How does a small protein grip a surface where oily and charged groups sit side by side? Covering a hydrocarbon side chain is usually favorable, but covering a charged or polar one strips away its water, and the binder has to offer something in return. That is the problem posed by a helical patch on a restriction endonuclease, approached here with a nanobody.

The target sequence is: MFNTLIATAGEHRRELIELREDIQNVERKLCWHHRRISILEGDTPTDQVRASIAAMTWQTFERHVADLLRRDGCTDVVVRQARTDRGIDITGRAADGRSVAVQCKNRTGRVSVPSAEIQKFAGAARAIGQVDIALSVATCNFSSEAQAIADLSGVITVNRDELEAWSAGARLKALR

The starting nanobody is: EVQLVESGGGLVQAGGSLRLSCVASGILPRDALLAWYRQPPGNERDWVATIRLGRAYYADSVKGRFTVSRDNAKNTLYLQMNSLEPEDTATYYCWDIDNDIWGQGTLVTVSS

Computed backbone of the complex, before any changes:
Amino acid sequence: MFNTLIATAGEHRRELIELREDIQNVERKLCWHHRRISILEGDTPTDQVRASIAAMTWQTFERHVADLLRRDGCTDVVVRQARTDRGIDITGRAADGRSVAVQCKNRTGRVSVPSAEIQKFAGAARAIGQVDIALSVATCNFSSEAQAIADLSGVITVNRDELEAWSAGARLKALR
Amino acid sequence: EVQLVESGGGLVQAGGSLRLSCVASGILPRDALLAWYRQPPGNERDWVATIRLGRAYYADSVKGRFTVSRDNAKNTLYLQMNSLEPEDTATYYCWDIDNDIWGQGTLVTVSS
């Protein structure tokens, strides 16, 4: 009797832990879909693109993002050569005339973009005047703090998964 | 050009409270993007909090203990620090992000 109660309690504890993990996984998936819908237009498979992006050098990555901007109708797209611009890597103009500034973060694997990088970029974009669209595009995720700061400062983030979809043919709503 | 001056640092026992002030020499825009950072001895500057138009965000290490606020009439940014821990020992800086202007810092030492 007593040993059976202990075993049953152990089974319920494991089940509660697994349920909590399942709930967290569903919440992450829901957040991912919400962002996907809010940032991108179209549904595009990304399987072939992922390996190509992972192999890029930082110079190739900047050119790739510039090409995506041009594909989506941006003009006057310039990849900046000087790093004294406090993290503005690309400038351009959307099809409707809005000015665009872009930060490119080519990071490997396990590292998220921290909030300090978003704060620096936001300041730089505001200092050059009337930047209508500020994009931070990364080959990795943004930390939760970085995303909160992006929302506060009006910076639009494009994380690894969104970049892959954008590269595969989806369009950014911010540029439209 | 705007200058930022921090004050209110000092020695405090663990569990204590301090309020830091950052006074701007010129008028900051109502929508200014302002932050507090700290530099522990021998370490890099770490983000503490950022505020714009009354909305504030905090580093996980200070969330629930620190409160950033701004008094536009006094042209001053505040950091209320409660439940201080020895790990909070650092030089605290305010940052006008839009103009990339830092204050000179104020030292906070939290003793155990």

Residues are numbered sequentially along each chain, without an antibody numbering scheme. Every structure and outcome below comes from computer prediction, and none has been tested in the lab.

On the target, hydrophobic Ala148, Ile149 and Leu152 share the site with polar Gln119, basic Lys120 and Arg126, and acidic Glu145. The nanobody meets them with its three variable loops, CDR1 to CDR3, and part of its framework. Each design is built on and compared with the reference, the best sequence so far, which at first is the starting nanobody.

## Design 1: positions 31 and 97

What happens with p.Asp31Glu and p.Ile97Asn? In CDR1, Asp31 forms a salt bridge and a backbone hydrogen bond with the target's Arg126. In CDR3, Ile97 rests against the target's Gln119.

Result: Predicted affinity decreases sharply, and the pair is dropped. The model cannot place this nanobody reliably, so its contacts are unknown. A longer acid may misalign the salt bridge, or a polar amide may replace isoleucine poorly.

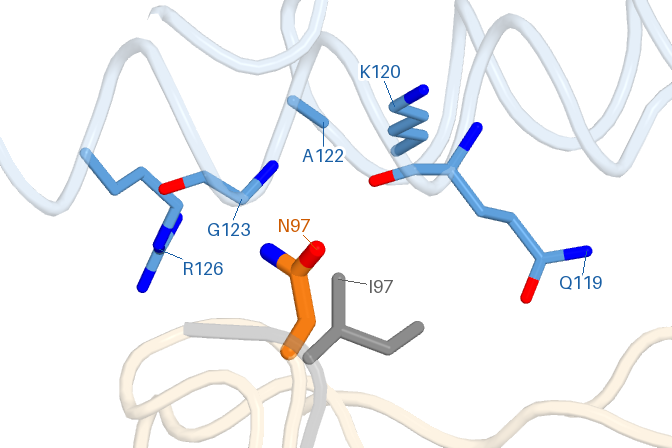
The change p.Ile97Asn is overlaid on the reference pose near Gln119 and Arg126, with the old side chain gray, the new one orange and target residues blue. Dashes in these pictures mark polar contacts in a single prediction; the text goes by what most predictions agree on, which may be fewer bonds.

## Design 2: positions 57 and 98

How does the nanobody fare with p.Tyr57Phe and p.Asp98Asn? Tyr57 in CDR2 lies over the target's Ala148 and Leu152, while Asp98 in CDR3 presses against Arg126 and forms a salt bridge with it.

Result: The design is predicted to bind more weakly and is set aside. Its pose is uncertain. Phenylalanine keeps the ring, whereas asparagine removes the charge, so the salt bridge is the likelier loss, though the changes are not tested apart.

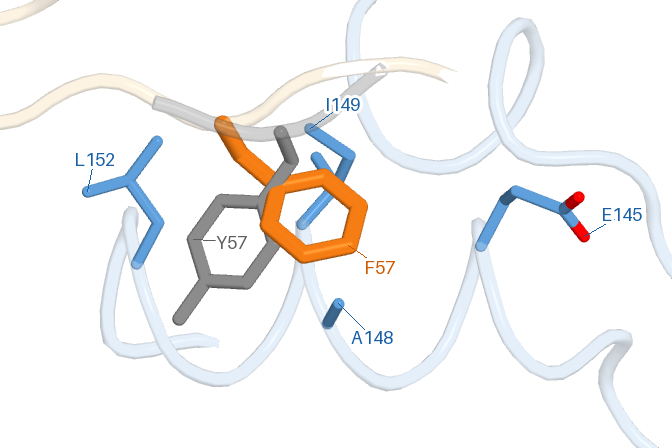
The change p.Tyr57Phe is shown with the target's Ala148, Ile149 and Leu152.

## Design 3: positions 33 and 57

What do p.Leu33Gln and p.Tyr57Glu do? Leu33 in CDR1 and Tyr57 both touch the target's Leu152, and Tyr57 also covers Ala148.

Result: The pair is predicted to be harmful, and the reference stands. No dependable pose emerges. Both changes bring polar groups toward a hydrophobic patch, which may cost more in lost water than it returns.

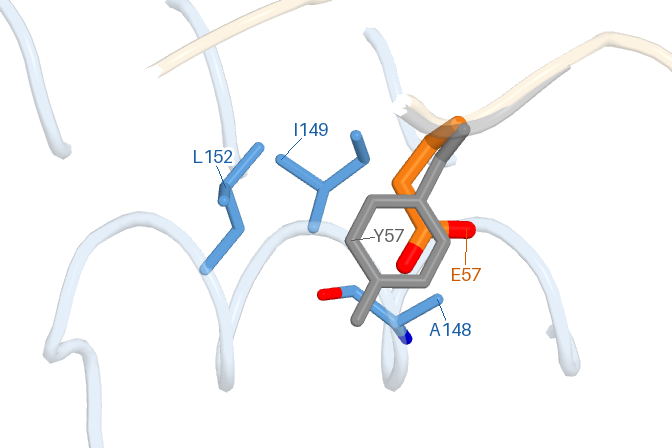
The change p.Tyr57Glu is overlaid on the reference pose beside Ala148, Ile149 and Leu152.

## Design 4: positions 55 and 58

What follows from p.Arg55Ile and p.Tyr58His, both in CDR2? Arg55 only grazes the target's Leu152, and Tyr58 has similarly slight contact with Glu145.

Result: Predicted affinity increases, and this design becomes the reference. Ile55 settles against Leu152, His58 has no lasting target contact, and the nanobody's Asp60 gains a backbone hydrogen bond to Glu145. An oily side chain plausibly suits leucine better than a charged arginine does, but the gain belongs to the pair.

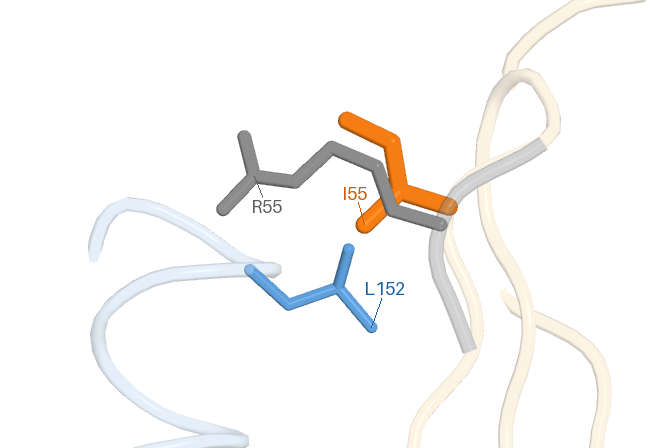
The change p.Arg55Ile is shown next to the target's Leu152.

## Design 5: positions 32 and 52

What is the effect of p.Ala32Gln with p.Arg52Tyr? Ala32 in CDR1 brushes the target's Arg126. Arg52 in CDR2 sits close to that same positive charge, but also lies along Leu152 and hydrogen bonds to its backbone.

Result: The design is predicted to bind far more weakly and is discarded. The model finds no convincing placement. Any relief from charge repulsion may be outweighed by losing arginine's hydrogen bond, or glutamine may crowd position 32.

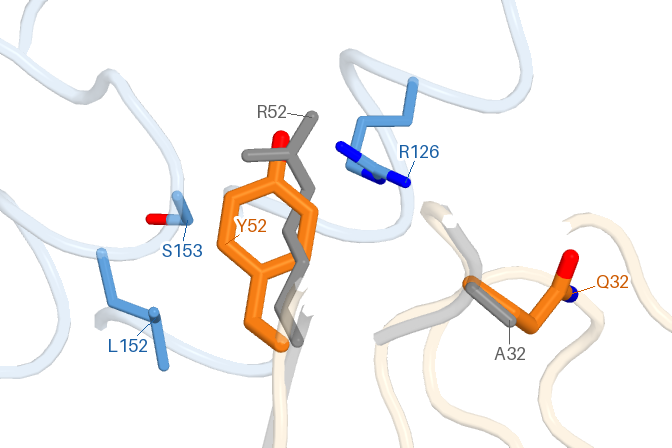
The changes p.Arg52Tyr and p.Ala32Gln are overlaid on the reference pose near Arg126, Leu152 and Ser153.

## Design 6: positions 59 and 97

Where do p.Ala59His and p.Ile97Thr lead? Ala59 in CDR2 is in marginal contact with the target's Glu145. Ile97 leans on Gln119 and, in this reference, makes a backbone hydrogen bond to the target's Arg86.

Result: The pair is predicted to be very harmful and is not kept. The binding geometry is unresolved. Threonine keeps isoleucine's branching but offers less hydrocarbon surface, and histidine needs much more room than alanine. Either could matter.

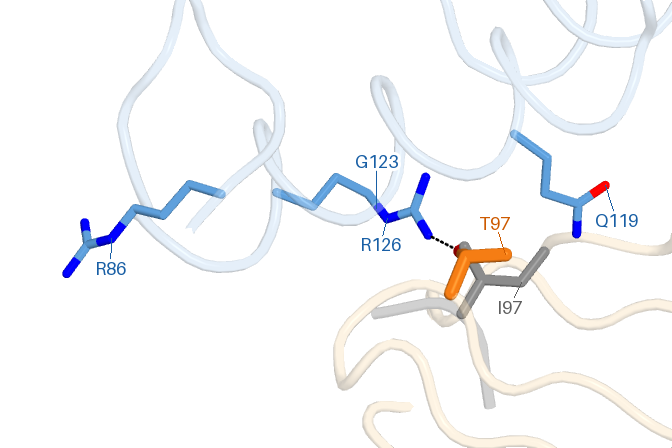
The change p.Ile97Thr is shown among the target's Arg86, Gln119, Gly123 and Arg126.

## Design 7: position 97

What does p.Ile97Leu do alone? It swaps the isoleucine that meets the target's Gln119 and Arg86 for an isomer that branches one carbon farther from the backbone.

Result: Predicted affinity decreases steeply, so Ile97 stays. The variant has no trustworthy pose. Because size and hydrophobicity hardly change, this position probably depends on isoleucine's exact shape, either to fit against Gln119 or to hold CDR3 in place.

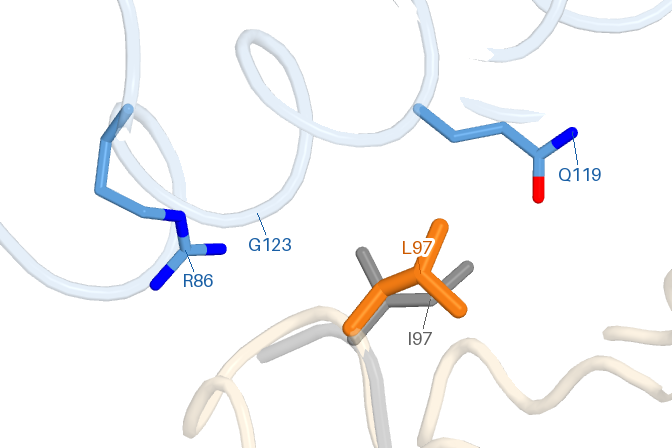
The change p.Ile97Leu is overlaid on the reference pose near Arg86, Gln119 and Gly123.

## Design 8: positions 30 and 57

How do p.Arg30Asp and p.Tyr57Lys affect the complex? Arg30 in CDR1 has no persistent contact with the target, while Tyr57 covers Ala148 and Leu152.

Result: This design is predicted to bind more tightly and takes over as the reference. Lys57 keeps both contacts, Asp30 stays clear of the target, and the nanobody's Asp60 now also rests against Glu145. Lysine's hydrocarbon stem can probably stand in for the ring while its charged tip stays in water, a reach that the shorter glutamate lacks. The charge reversal at position 30 may also contribute from a distance.

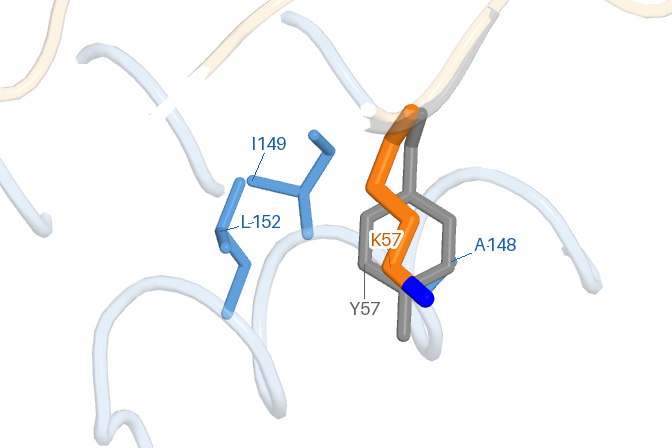
The change p.Tyr57Lys is shown beside Ala148, Ile149 and Leu152, with the old binder overlaid on the new pose.

## Design 9: positions 33 and 50

What comes of p.Leu33Gln with p.Thr50His? Leu33 now nestles among the target's Arg126, Leu152 and Ser153. Thr50 in CDR2 hydrogen bonds to Gln119 and touches Ile149 and Leu152.

Result: The combination is predicted to be strongly harmful and is abandoned. Its position on the target is unclear. Threonine supplies a hydroxyl and a methyl in little space, which a ring may be unable to match. Gln33 is also suspect, having now appeared in two weaker designs.

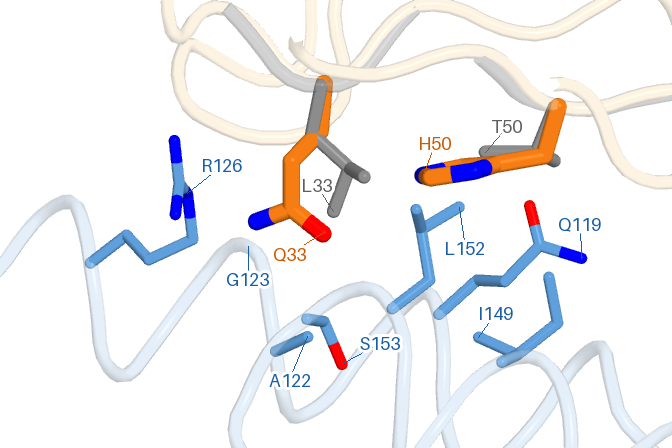
The changes p.Leu33Gln and p.Thr50His are overlaid on the reference pose near Gln119, Arg126, Ile149 and Leu152.

## Design 10: position 53

Does p.Leu53Asn make a difference? Leu53 is a hydrophobic CDR2 residue with no consistent target contact.

Result: The change is predicted to be helpful and joins the reference. Asn53 makes no consistent contact either, so the contacts do not explain the gain. Asparagine might suit the loop's shape or its exposure to water better.

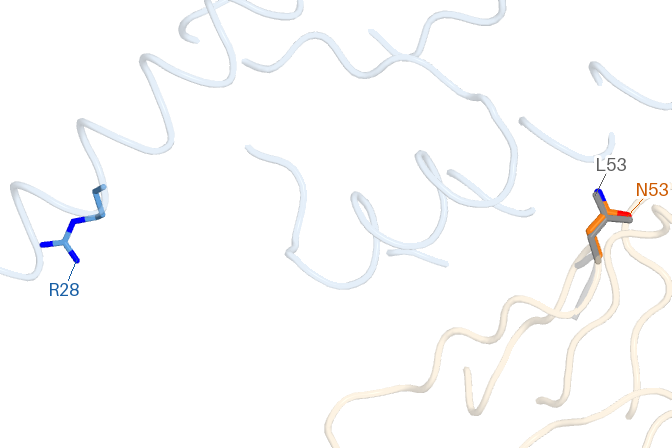
The change p.Leu53Asn is shown with the target's Arg28.

## Design 11: positions 31 and 35

What about p.Asp31Glu together with p.Ala35Thr? Asp31 holds the target's Arg126 by a salt bridge and a backbone hydrogen bond, and Ala35 in CDR1 just reaches Gln119.

Result: Predicted affinity decreases greatly, leaving the reference unchanged. No reliable complex is modelled. This second setback involving Glu31 suggests that charge alone is not enough there, although the added bulk at position 35 could also be responsible.

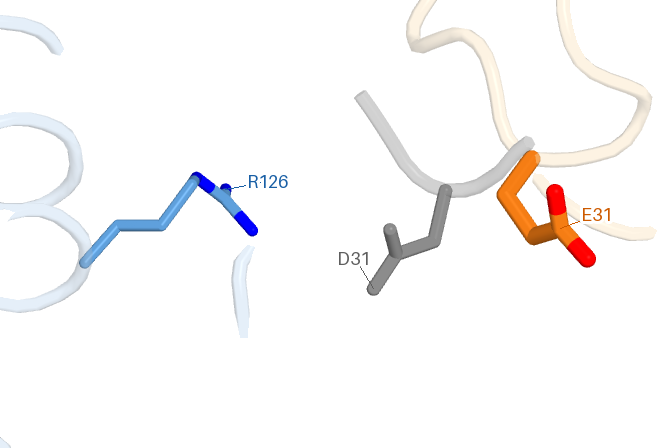
The change p.Asp31Glu is shown with the target's Arg126.

## Design 12: positions 33 and 97

How does the interface respond to p.Leu33Trp and p.Ile97Met? Leu33 contacts the target's Arg126, Leu152 and Ser153, and Ile97 contacts Gln119.

Result: The nanobody is predicted to bind much more weakly, and neither change is retained. The pose is in doubt. Both replacements are hydrophobic, so shape is the likely issue: tryptophan may be too large, and methionine lacks isoleucine's branch.

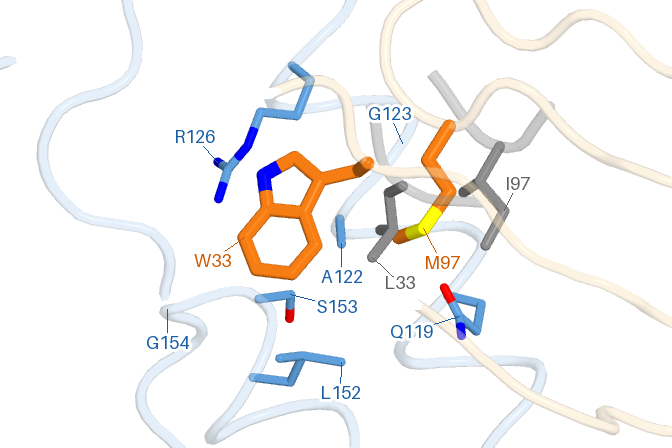
The changes p.Leu33Trp and p.Ile97Met are shown near Gln119, Arg126, Leu152 and Ser153.

## Design 13: positions 35 and 51

What results from p.Ala35Leu and p.Ile51Phe? Ala35 lightly touches the target's Gln119, and Ile51 in CDR2 skims Leu152.

Result: The changes are predicted to be very harmful together and are rejected. The model settles on no clear binding mode. Light contact with the target need not mean spare room, and larger side chains may disturb the nanobody's own packing.

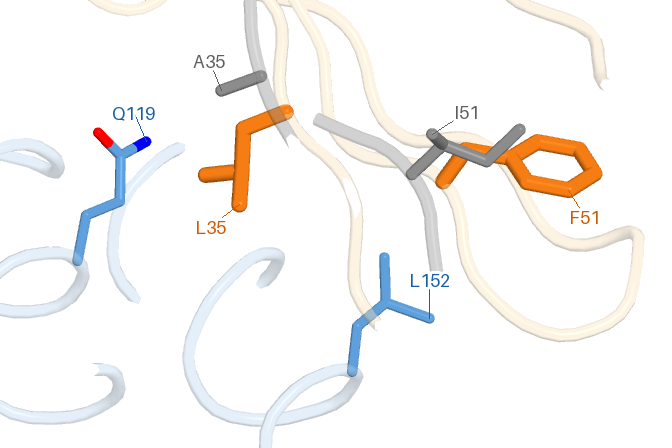
The changes p.Ala35Leu and p.Ile51Phe are shown with Gln119 and Leu152.

## Design 14: positions 57 and 98

What happens with p.Lys57Gly and p.Asp98Thr? Lys57 stretches across the target's Ala148 and Leu152, and Asp98 pairs with Arg126.

Result: A large decrease in affinity is predicted, so the reference holds. The new contacts cannot be read with confidence. Glycine has no side chain to cover the patch and threonine has no charge for the salt bridge, so either loss could count.

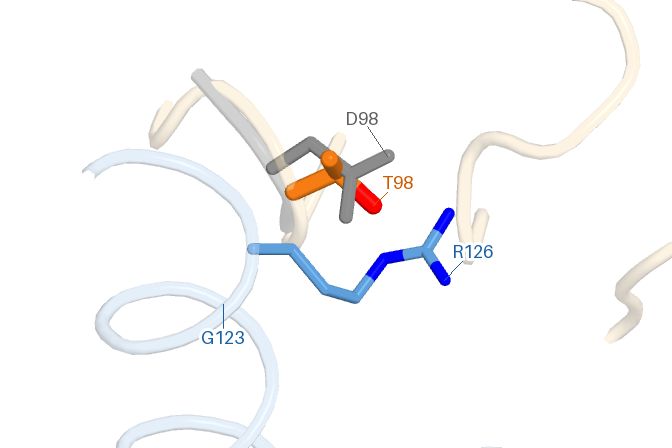
The change p.Asp98Thr is overlaid on the reference pose near Gly123 and Arg126.

## Design 15: position 31

What does p.Asp31Gln do by itself? It puts a longer, neutral amide in place of the acid that binds the target's Arg126.

Result: This single change is predicted to be severely harmful, and Asp31 remains. No credible pose is found. Glutamine cannot form the salt bridge, and taken with the glutamate designs, this suggests that both charge and short reach matter.

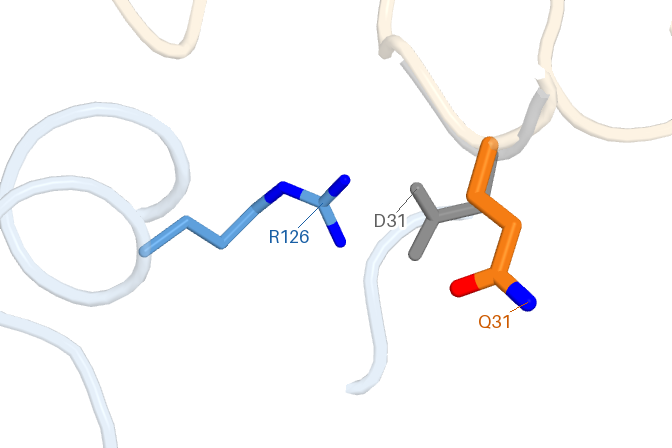
The change p.Asp31Gln is overlaid on the reference pose beside Arg126.

## Design 16: positions 51 and 59

How do p.Ile51Glu and p.Ala59Phe play out? Ile51 makes glancing contact with the target's Leu152, as Ala59 does with Glu145.

Result: The design is predicted to bind far more weakly and is not adopted. Its placement is unreliable. Glutamate may put a charge where the nanobody needs isoleucine's packing, and phenylalanine, like histidine, may be too bulky at position 59.

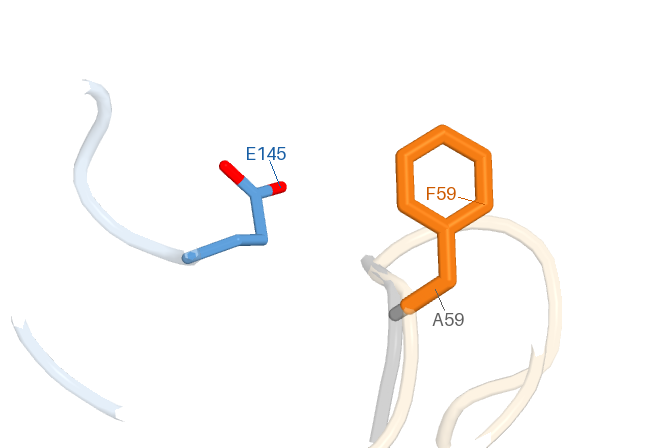
The change p.Ala59Phe is shown with the target's Glu145.

## What the target asks of a binder

The best design is design 10, which carries p.Arg30Asp, p.Leu53Asn, p.Arg55Ile, p.Tyr57Lys and p.Tyr58His. It is predicted to bind far more tightly than the starting nanobody, and its interface is modelled with confidence.

Its sequence is: EVQLVESGGGLVQAGGSLRLSCVASGILPDDALLAWYRQPPGNERDWVATIRNGIAKHADSVKGRFTVSRDNAKNTLYLQMNSLEPEDTATYYCWDIDNDIWGQGTLVTVSS

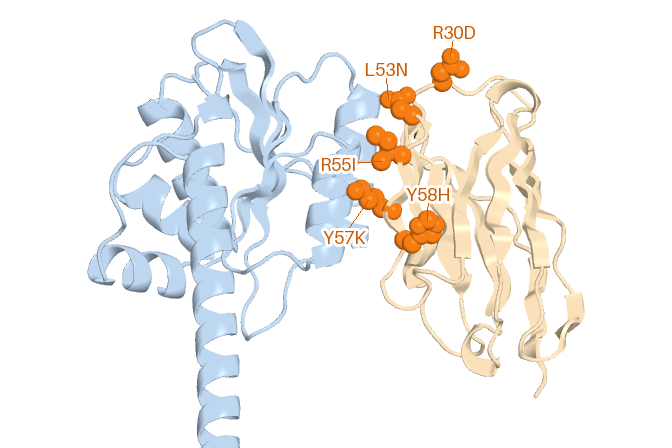
The whole final complex is shown with the target pale blue, the nanobody pale orange and the side chains that differ from the start as orange spheres.

The predictions favor short acids at nanobody positions 31 and 98, facing the target's Arg126. They favor hydrocarbon around the target's Leu152, supplied by Leu33, Ile55 and the stem of Lys57, with Arg52 hydrogen bonding to the target backbone. At the target's Gln119, the preferred arrangement has hydrogen bonds from Thr50 and Tyr37 and close contact from Ile97. Tyr37 is never varied, nor are Trp47 and Trp95, which cover the target's Ile149 and Lys120 respectively, so their roles rest on the modelled structure alone.

The predictions argue against replacing Asp31 or Ile97, where single changes are enough to do great damage. Less firmly, since the evidence comes from pairs, they disfavor neutralizing Asp98, replacing Leu33, Thr50, Ile51 or Arg52, and enlarging the alanines at 32, 35 and 59. What they favor is keeping that closely fitted center and adjusting its rim, mainly in CDR2, with hydrocarbon where a side chain can reach Leu152 and polar groups where it makes no contact with the target.